The target is a four helix bundle protein from a Saprospiraceae bacterium.

Target sequence: MIEKMHFGYERLFVWKEAKSLTVAIYELTRSFPEDEKFGLSSQLRRSIASVTYNLAEGSTRVTKREQARFVEIAFGSLIESASQLDVAKDLFYLDIESHKSLKMKYVKLSHQIIRYRKGILQREDIT

Starting antibody Fv, numbered sequentially along each chain: VH: EVQLVESGGGLVQPGKSLKLSCEASGFRMEYYNMHWVRQAPGRGLESVAYISMDENDIKYADAVKGRFTVSRDNAKNLLFLQMNILKSEDTAMYYCARFNTRNRYWGQGTMVTVSS VL: DIQMTQSPSSLPASLGDRVTINCQASQDVGQRGNWYQQKPGKAPKLLIYYIPNLADGVPSRFSGSGSGRDSSFTISSLESEDIGSYYCQQKRGGLATFGPGTKLEIK

A model of the two together, with the target as the first chain:
Amino acid sequence: MIEKMHFGYERLFVWKEAKSLTVAIYELTRSFPEDEKFGLSSQLRRSIASVTYNLAEGSTRVTKREQARFVEIAFGSLIESASQLDVAKDLFYLDIESHKSLKMKYVKLSHQIIRYRKGILQREDIT
Amino acid sequence: EVQLVESGGGLVQPGKSLKLSCEASGFRMEYYNMHWVRQAPGRGLESVAYISMDENDIKYADAVKGRFTVSRDNAKNLLFLQMNILKSEDTAMYYCARFNTRNRYWGQGTMVTVSS
Amino acid sequence: DIQMTQSPSSLPASLGDRVTINCQASQDVGQRGNWYQQKPGKAPKLLIYYIPNLADGVPSRFSGSGSGRDSSFTISSLESEDIGSYYCQQKRGGLATFGPGTKLEIK
């Protein structure tokens, strides 16, 4: 018997890592100037959250093709988010060292997502 | 609210060791680079150590290389400074700091006195 | 490592004066510097980040200028609450480097 609801994505390592980075970007963007509230702050939050959400949605799909498609969308959102973080650095919203360190977390997550997608495609389909 | 609280300072004899701690709250330390900065009484600010969020980039001021070790426990939101072979010139207020963004945060500091 | 100089080291001034503090780094670090105020017994407070940006809540009488190795910090009209020490700061490779400080004394 299960006392609380659990979804499959809750055990997914790449989802956990994406979620943690999403929260970190929400924290970071609170320090951005107020005039970015509907600009770069919103864009960064949306792009990094999309990684987390697409990994979760893909984990519910039946076919490996559909699962991989959502993982590919998540990967694209991660790259978009990394590009937006580059802009934030050039606007002096975070320092060069912090940008470098966060960018490395983006790169590490990108490799994890790639490996996860390969693992999906090597599985037997569940129809 | 972001807060940094240092602890572990005190009076210690030359040649002895001391370990400082910094507890962070209001943010997840694992996504921030962290600094130790010190200020001797009546003197200016002097950087001591830097540690990146993933611990892959660590830097020390020349005056403390080989004697001090910075470390962090991201799961517990803690930053540490292990100070070995303490000298009288290490006497200072030690600050934990976060310099990542346009907002810069400092703790209140913990005093270390090295005297025989 | 980067060495920073700051002048003057001590600056007596009267209320209402225009005050300027200069800072020079030993080399150009490729990013603009910062300026801090420190009140006695308190942790430093950021005033200017990546010159010339004024930190939130800092009065407009404070300003910073400069590029490359050189920067300056100006108080347009000195107020009694401005007493304290002022530090320029640069970062290179993560490690922060501070100027030796300027002690601002009123009258």

Nothing here is measured: all structures and binding effects come from a structure prediction model.

## Step 1: Heavy-chain 100 and 102

The heavy-chain p.Asn100Ala/p.Arg102Met variant shows poorer predicted binding than its parent, the starting design. In CDR-H3, Ala100 keeps the backbone hydrogen bond with target Asp95 but loses asparagine's hydrogen bond and packing with target Ser98. Met102 lies against target Pro33 and Tyr93, without arginine's hydrogen bond to the target Ser31 backbone. Removing two polar contacts together may explain the loss, and the parent stays.

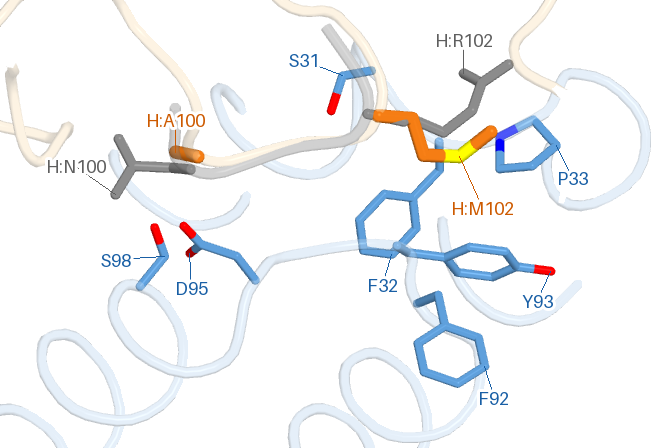
Heavy-chain p.Asn100Ala/p.Arg102Met near target Ser31, Pro33, Asp95 and Ser98, with old side chains gray, new ones orange and target residues blue. Each close-up shows one of several predicted models, with close polar atoms joined by dashes; a bond that most other predictions lack is treated as absent in the text.

## Step 2: Heavy-chain 50, 52 and 53

For heavy-chain p.Tyr50Val/p.Ser52Gly/p.Met53Glu, the computed result is a large loss of binding relative to the parent. In CDR-H2, Met53 rests on target Ser101, Leu102 and Lys105, whereas Glu53 only hydrogen-bonds to Ser101. Val50 and Gly52 give up marginal contacts. A carboxylate is probably a poor replacement for methionine's nonpolar surface against this helix, though glycine may also loosen the loop.

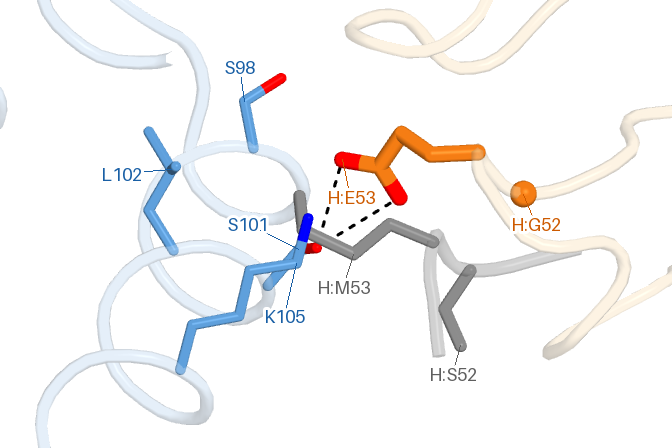
Heavy-chain p.Ser52Gly/p.Met53Glu beside target Ser101, Leu102 and Lys105.

## Step 3: Heavy-chain 33, 53 and 56

The predicted effect of heavy-chain p.Asn33Lys/p.Met53Asn/p.Asn56Ile on binding is strongly negative. In the parent, Asn33 of CDR-H1 hydrogen-bonds to target Ser101 and the Glu97 backbone, while heavy-chain Asn56 makes no lasting contact. The variant cannot be placed reliably, so its contacts are unknown. Lysine may be too long for position 33, and Asn53 may not reproduce methionine's packing.

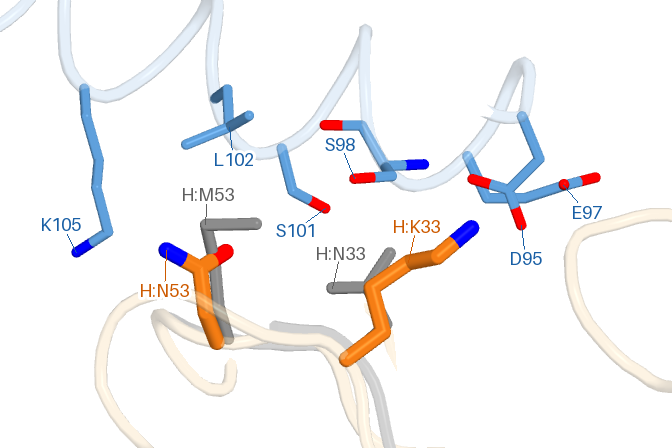
Heavy-chain p.Asn33Lys/p.Met53Asn, laid onto the parent's pose, near target Glu97, Ser101 and Leu102.

## Step 4: Heavy-chain 28 and 100

With heavy-chain p.Arg28Ile/p.Asn100His, predicted binding improves. His100 keeps asparagine's contacts with target Asp95 and Ser98 and adds a backbone hydrogen bond to Ser98. Ile28 still touches target Glu27, but loses its backbone bond there and its contact with target Val23. Nearby, heavy-chain Tyr32 now packs against target Glu27 and bonds to its backbone. Either substitution could be responsible, and both pass into the new parent.

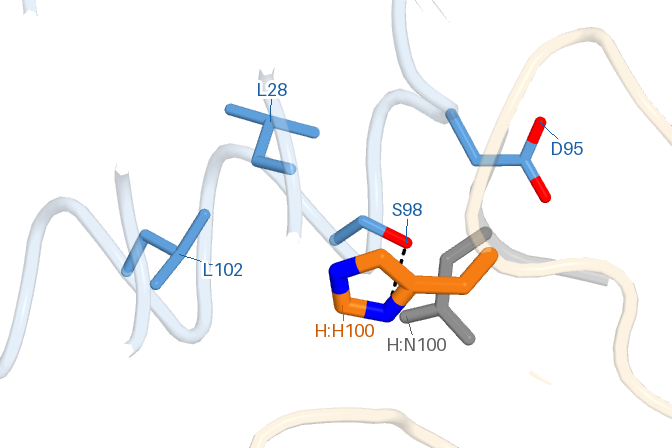
Heavy-chain p.Asn100His among target Leu28, Asp95, Ser98 and Leu102.

## Step 5: Heavy-chain 57 and light-chain 94

Note that heavy-chain p.Asp57Val with light-chain p.Gly94Leu is expected to weaken the complex. Val57 loses aspartate's faint contact with target Lys100. In CDR-L3, Leu94 presses on target Glu97, which glycine only grazes, and light-chain Gln31 loses its hydrogen bond to that glutamate. Covering a carboxylate with hydrocarbon while removing a polar partner is plausibly costly.

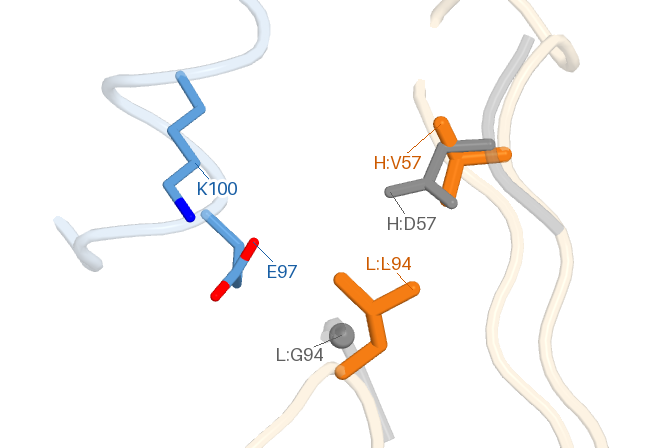
Light-chain p.Gly94Leu and heavy-chain p.Asp57Val with target Glu97 and Lys100.

## Step 6: Heavy-chain 99 and light-chain 30

The variant combining heavy-chain p.Phe99Ala and light-chain p.Gly30Asn shows much poorer predicted binding. Before and after, these positions only brush target Asp95 and Ile96, respectively. Yet heavy-chain His100 loses its backbone bonds to target Asp95 and Ser98, and heavy-chain Tyr32 loses its bond to the target Glu27 backbone. Phe99 may therefore act indirectly, by supporting the shape of CDR-H3.

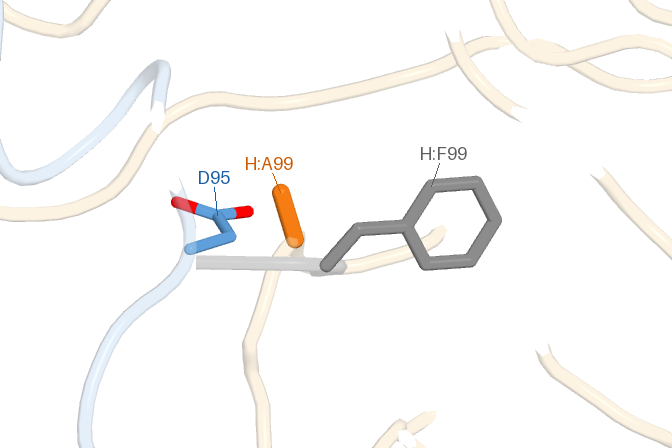
Heavy-chain p.Phe99Ala next to target Asp95.

## Step 7: Heavy-chain 53 and 99, light-chain 31

For heavy-chain p.Met53Asp/p.Phe99His with light-chain p.Gln31Val, modelled binding falls far below the parent's. No dependable pose emerges, so only the old contacts can guide us. The substitutions remove the methionine lying on the target helix, the phenylalanine in CDR-H3, and a glutamine that touches target Ile96 and hydrogen-bonds to Glu97. Valine's side chain cannot make that bond, but any of the three could contribute.

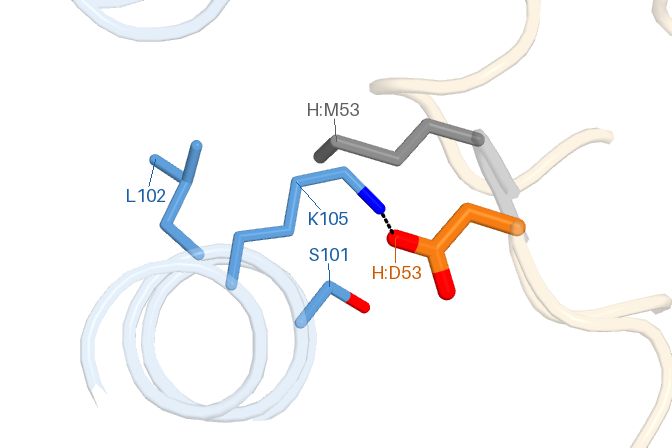
Heavy-chain p.Met53Asp with target Ser101, Leu102 and Lys105.

## Step 8: Heavy-chain 31 and 32, light-chain 50

The computed effect of heavy-chain p.Tyr31Thr/p.Tyr32Phe with light-chain p.Tyr50His on binding is negative. The smaller Thr31 reaches target Ala24 but no longer Val23. Phe32, lacking a hydroxyl, stays against target Glu27 without either hydrogen bond. His50 keeps target Phe92 but releases Asp95. Heavy-chain His100 also trades its bonds to target Asp95 and Ser98 for one to Ser31, suggesting that the tyrosines help organize a wider polar network.

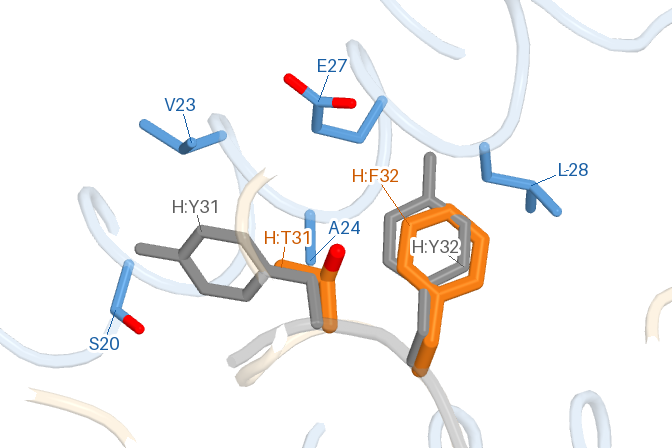
Heavy-chain p.Tyr31Thr/p.Tyr32Phe facing target Val23, Ala24 and Glu27.

## Step 9: Heavy-chain 33 and 102, light-chain 53

With heavy-chain p.Asn33Tyr/p.Arg102Tyr and light-chain p.Asn53Phe, predicted binding weakens sharply. In the parent, Asn33 bonds to target Ser101, and Arg102 bonds to the target Ser31 backbone while lying on Pro33 and Tyr93. Light-chain Asn53 skims target Phe92. The variant's placement is too uncertain to read contacts from, although bulky rings may fit poorly where polar groups form specific bonds.

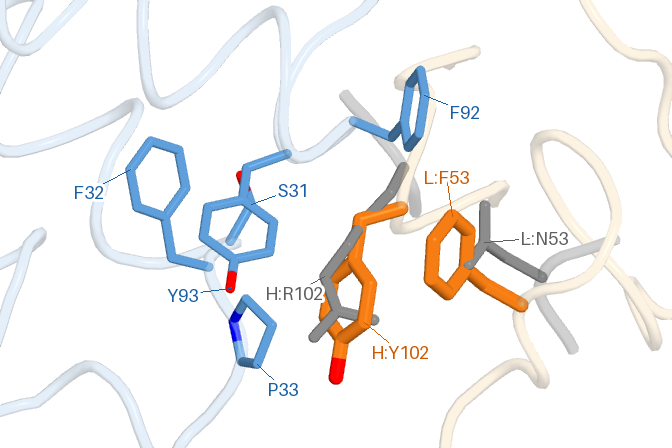
Heavy-chain p.Arg102Tyr and light-chain p.Asn53Phe near target Ser31, Pro33, Phe92 and Tyr93.

## Step 10: Heavy-chain 32 and 33

Heavy-chain p.Tyr32Asn/p.Asn33Trp is expected to weaken the complex greatly. The short Asn32 hardly reaches target Glu27, losing tyrosine's bonds and packing. Trp33 exchanges a hydrogen bond to target Ser101 for packing against Ser98, Ser101 and Leu102. Meanwhile, heavy-chain Met53 loses target Ser101, and heavy-chain His100 loses its bonds to target Ser98. The indole seems to gain contact at its neighbours' expense.

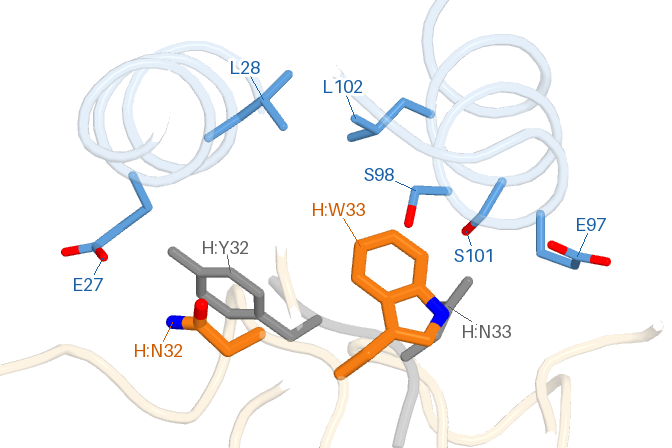
Heavy-chain p.Tyr32Asn/p.Asn33Trp with target Glu27, Ser98, Ser101 and Leu102.

## Step 11: Heavy-chain 27, 99 and 103

The heavy-chain p.Phe27Arg/p.Phe99Tyr/p.Asn103Tyr variant shows far poorer modelled binding. Arg27 forms a salt bridge with target Glu27 but also lies against the like charge of target Arg30. Tyr99 remains marginal, and Tyr103 settles on target Ser31. Heavy-chain Ile28 and Tyr32 lose their packing with target Glu27, and Tyr32 its bond to that backbone. Repulsion and displaced neighbours may outweigh the new ion pair.

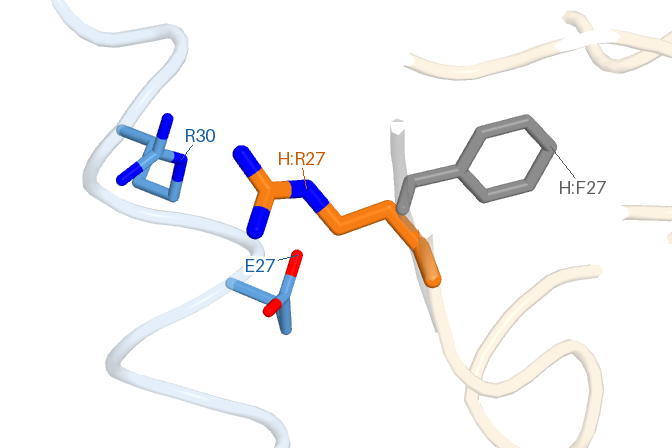
Heavy-chain p.Phe27Arg beside target Glu27 and Arg30.

## Step 12: Heavy-chain 32, 100 and 101

For heavy-chain p.Tyr32Arg/p.His100Asp/p.Thr101Ala, the predicted result is a gain in binding over the parent. Arg32 preserves tyrosine's packing and its bond to the target Glu27 backbone. It adds a salt bridge to that residue, contact with target Leu28 and a hydrogen bond to target Ser31. Asp100 leaves target Asp95 and Ser98 to bond with Ser31, while Ala101 moves from that serine onto the target loop at Tyr93, Leu94 and Asp95.

Heavy-chain Asn33 and Met53 shift toward target Ser98, perhaps compensating for histidine's departure. A long cation appears well suited to target Glu27, but its contribution is not isolated. All three substitutions carry forward.

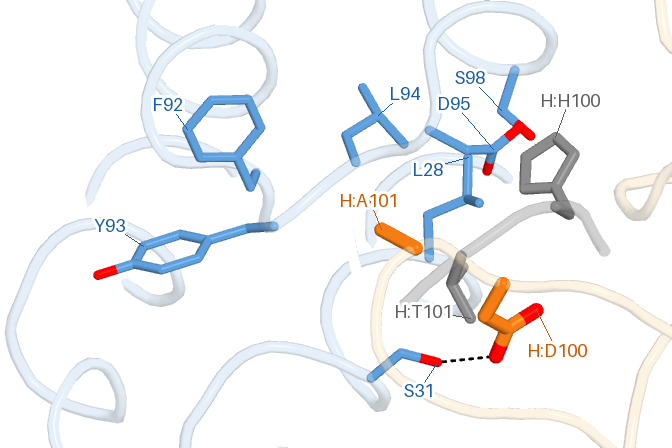
Heavy-chain p.His100Asp/p.Thr101Ala near target Ser31, Tyr93, Leu94, Asp95 and Ser98.

## Step 13: Light-chain 32, 53 and 93

The predicted effect of light-chain p.Arg32Glu/p.Asn53His/p.Gly93Asp on binding is roughly neutral. Glu32 loses arginine's packing with target Phe92 and sits near the like charge of target Glu97, which loses its bond from light-chain Gln31. His53 gains packing with target Phe92, while Asp93, like glycine, scarcely meets target Glu97. Gains and losses may cancel, and the parent is retained.

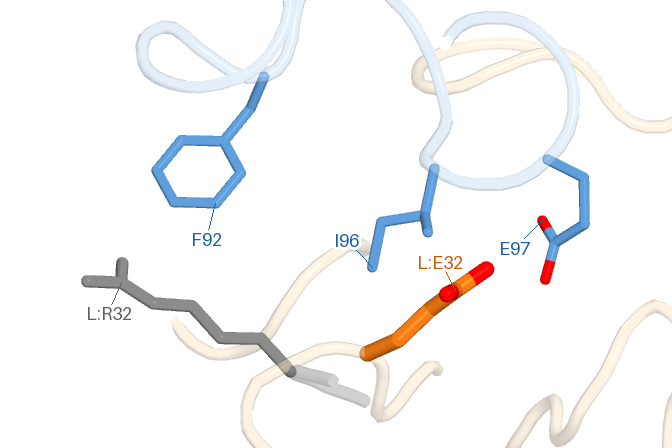
Light-chain p.Arg32Glu with target Phe92, Ile96 and Glu97.

## Step 14: Heavy-chain 52 and light-chain 53

With heavy-chain p.Ser52Asn and light-chain p.Asn53His, computed binding improves. His53 in CDR-L2 again rests against target Phe92, plausibly because a ring offers more surface than asparagine. Asn52, like serine, only grazes target Ser101, but nearby heavy-chain Asp54 gains a hydrogen bond to that residue and a salt bridge with target Lys105. Heavy-chain Ile28 also gains a backbone bond to target Glu27. Asn52 may adjust CDR-H2, though neither substitution is tested alone. Both are kept.

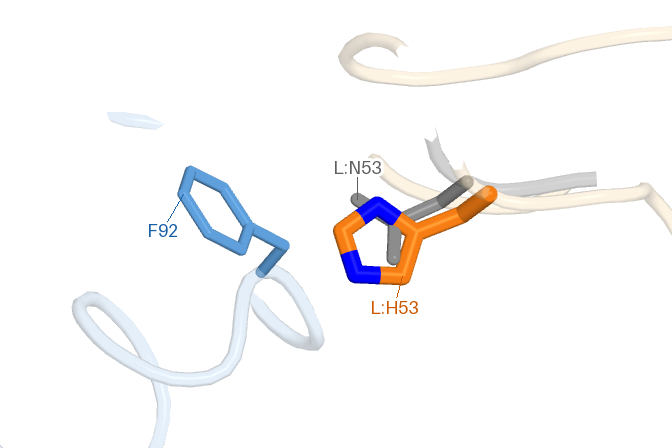
Light-chain p.Asn53His beside target Phe92.

## The resulting design and the target's preferences

The best design comes from step 14 and is predicted to bind far better than the start. It carries heavy-chain p.Arg28Ile/p.Tyr32Arg/p.Ser52Asn/p.Asn100Asp/p.Thr101Ala and light-chain p.Asn53His.

Final sequence: VH: EVQLVESGGGLVQPGKSLKLSCEASGFIMEYRNMHWVRQAPGRGLESVAYINMDENDIKYADAVKGRFTVSRDNAKNLLFLQMNILKSEDTAMYYCARFDARNRYWGQGTMVTVSS VL: DIQMTQSPSSLPASLGDRVTINCQASQDVGQRGNWYQQKPGKAPKLLIYYIPHLADGVPSRFSGSGSGRDSSFTISSLESEDIGSYYCQQKRGGLATFGPGTKLEIK

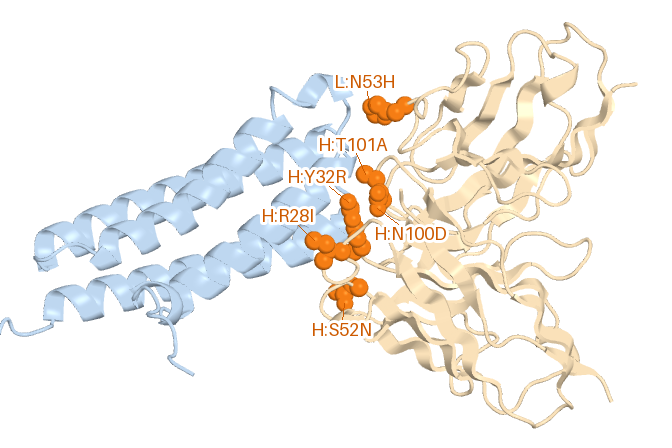
The whole final complex, with the target pale blue, the binder pale orange and side chains that differ from the start as orange spheres.

Because substitutions come in groups, preferences at single positions are inferences. Along the target helix from Ser20 to Ser31, the predictions favor heavy-chain Ile28 and Tyr31 for packing, a long cation at heavy-chain 32 for target Glu27, and a hydrogen-bonding residue at heavy-chain 100. Against target Ser98, Ser101 and Lys105, they favor a compact polar Asn33, a nonpolar Met53 and an acidic Asp54, all on the heavy chain.

At the target loops, they favor a small heavy-chain Ala101, with Arg102 beside it reaching target Pro33 and Tyr93. Light-chain rings at 50 and 53 suit target Phe92, while light-chain Gln31, Lys91 and the Gly94 backbone give target Glu97 polar partners.

The predictions disfavor bulk at heavy-chain 33, acids or amides at heavy-chain 53, a cation beside target Arg30 and hydrocarbon over target Glu97. They also argue against replacing heavy-chain Phe99, even though it makes little direct contact with the target.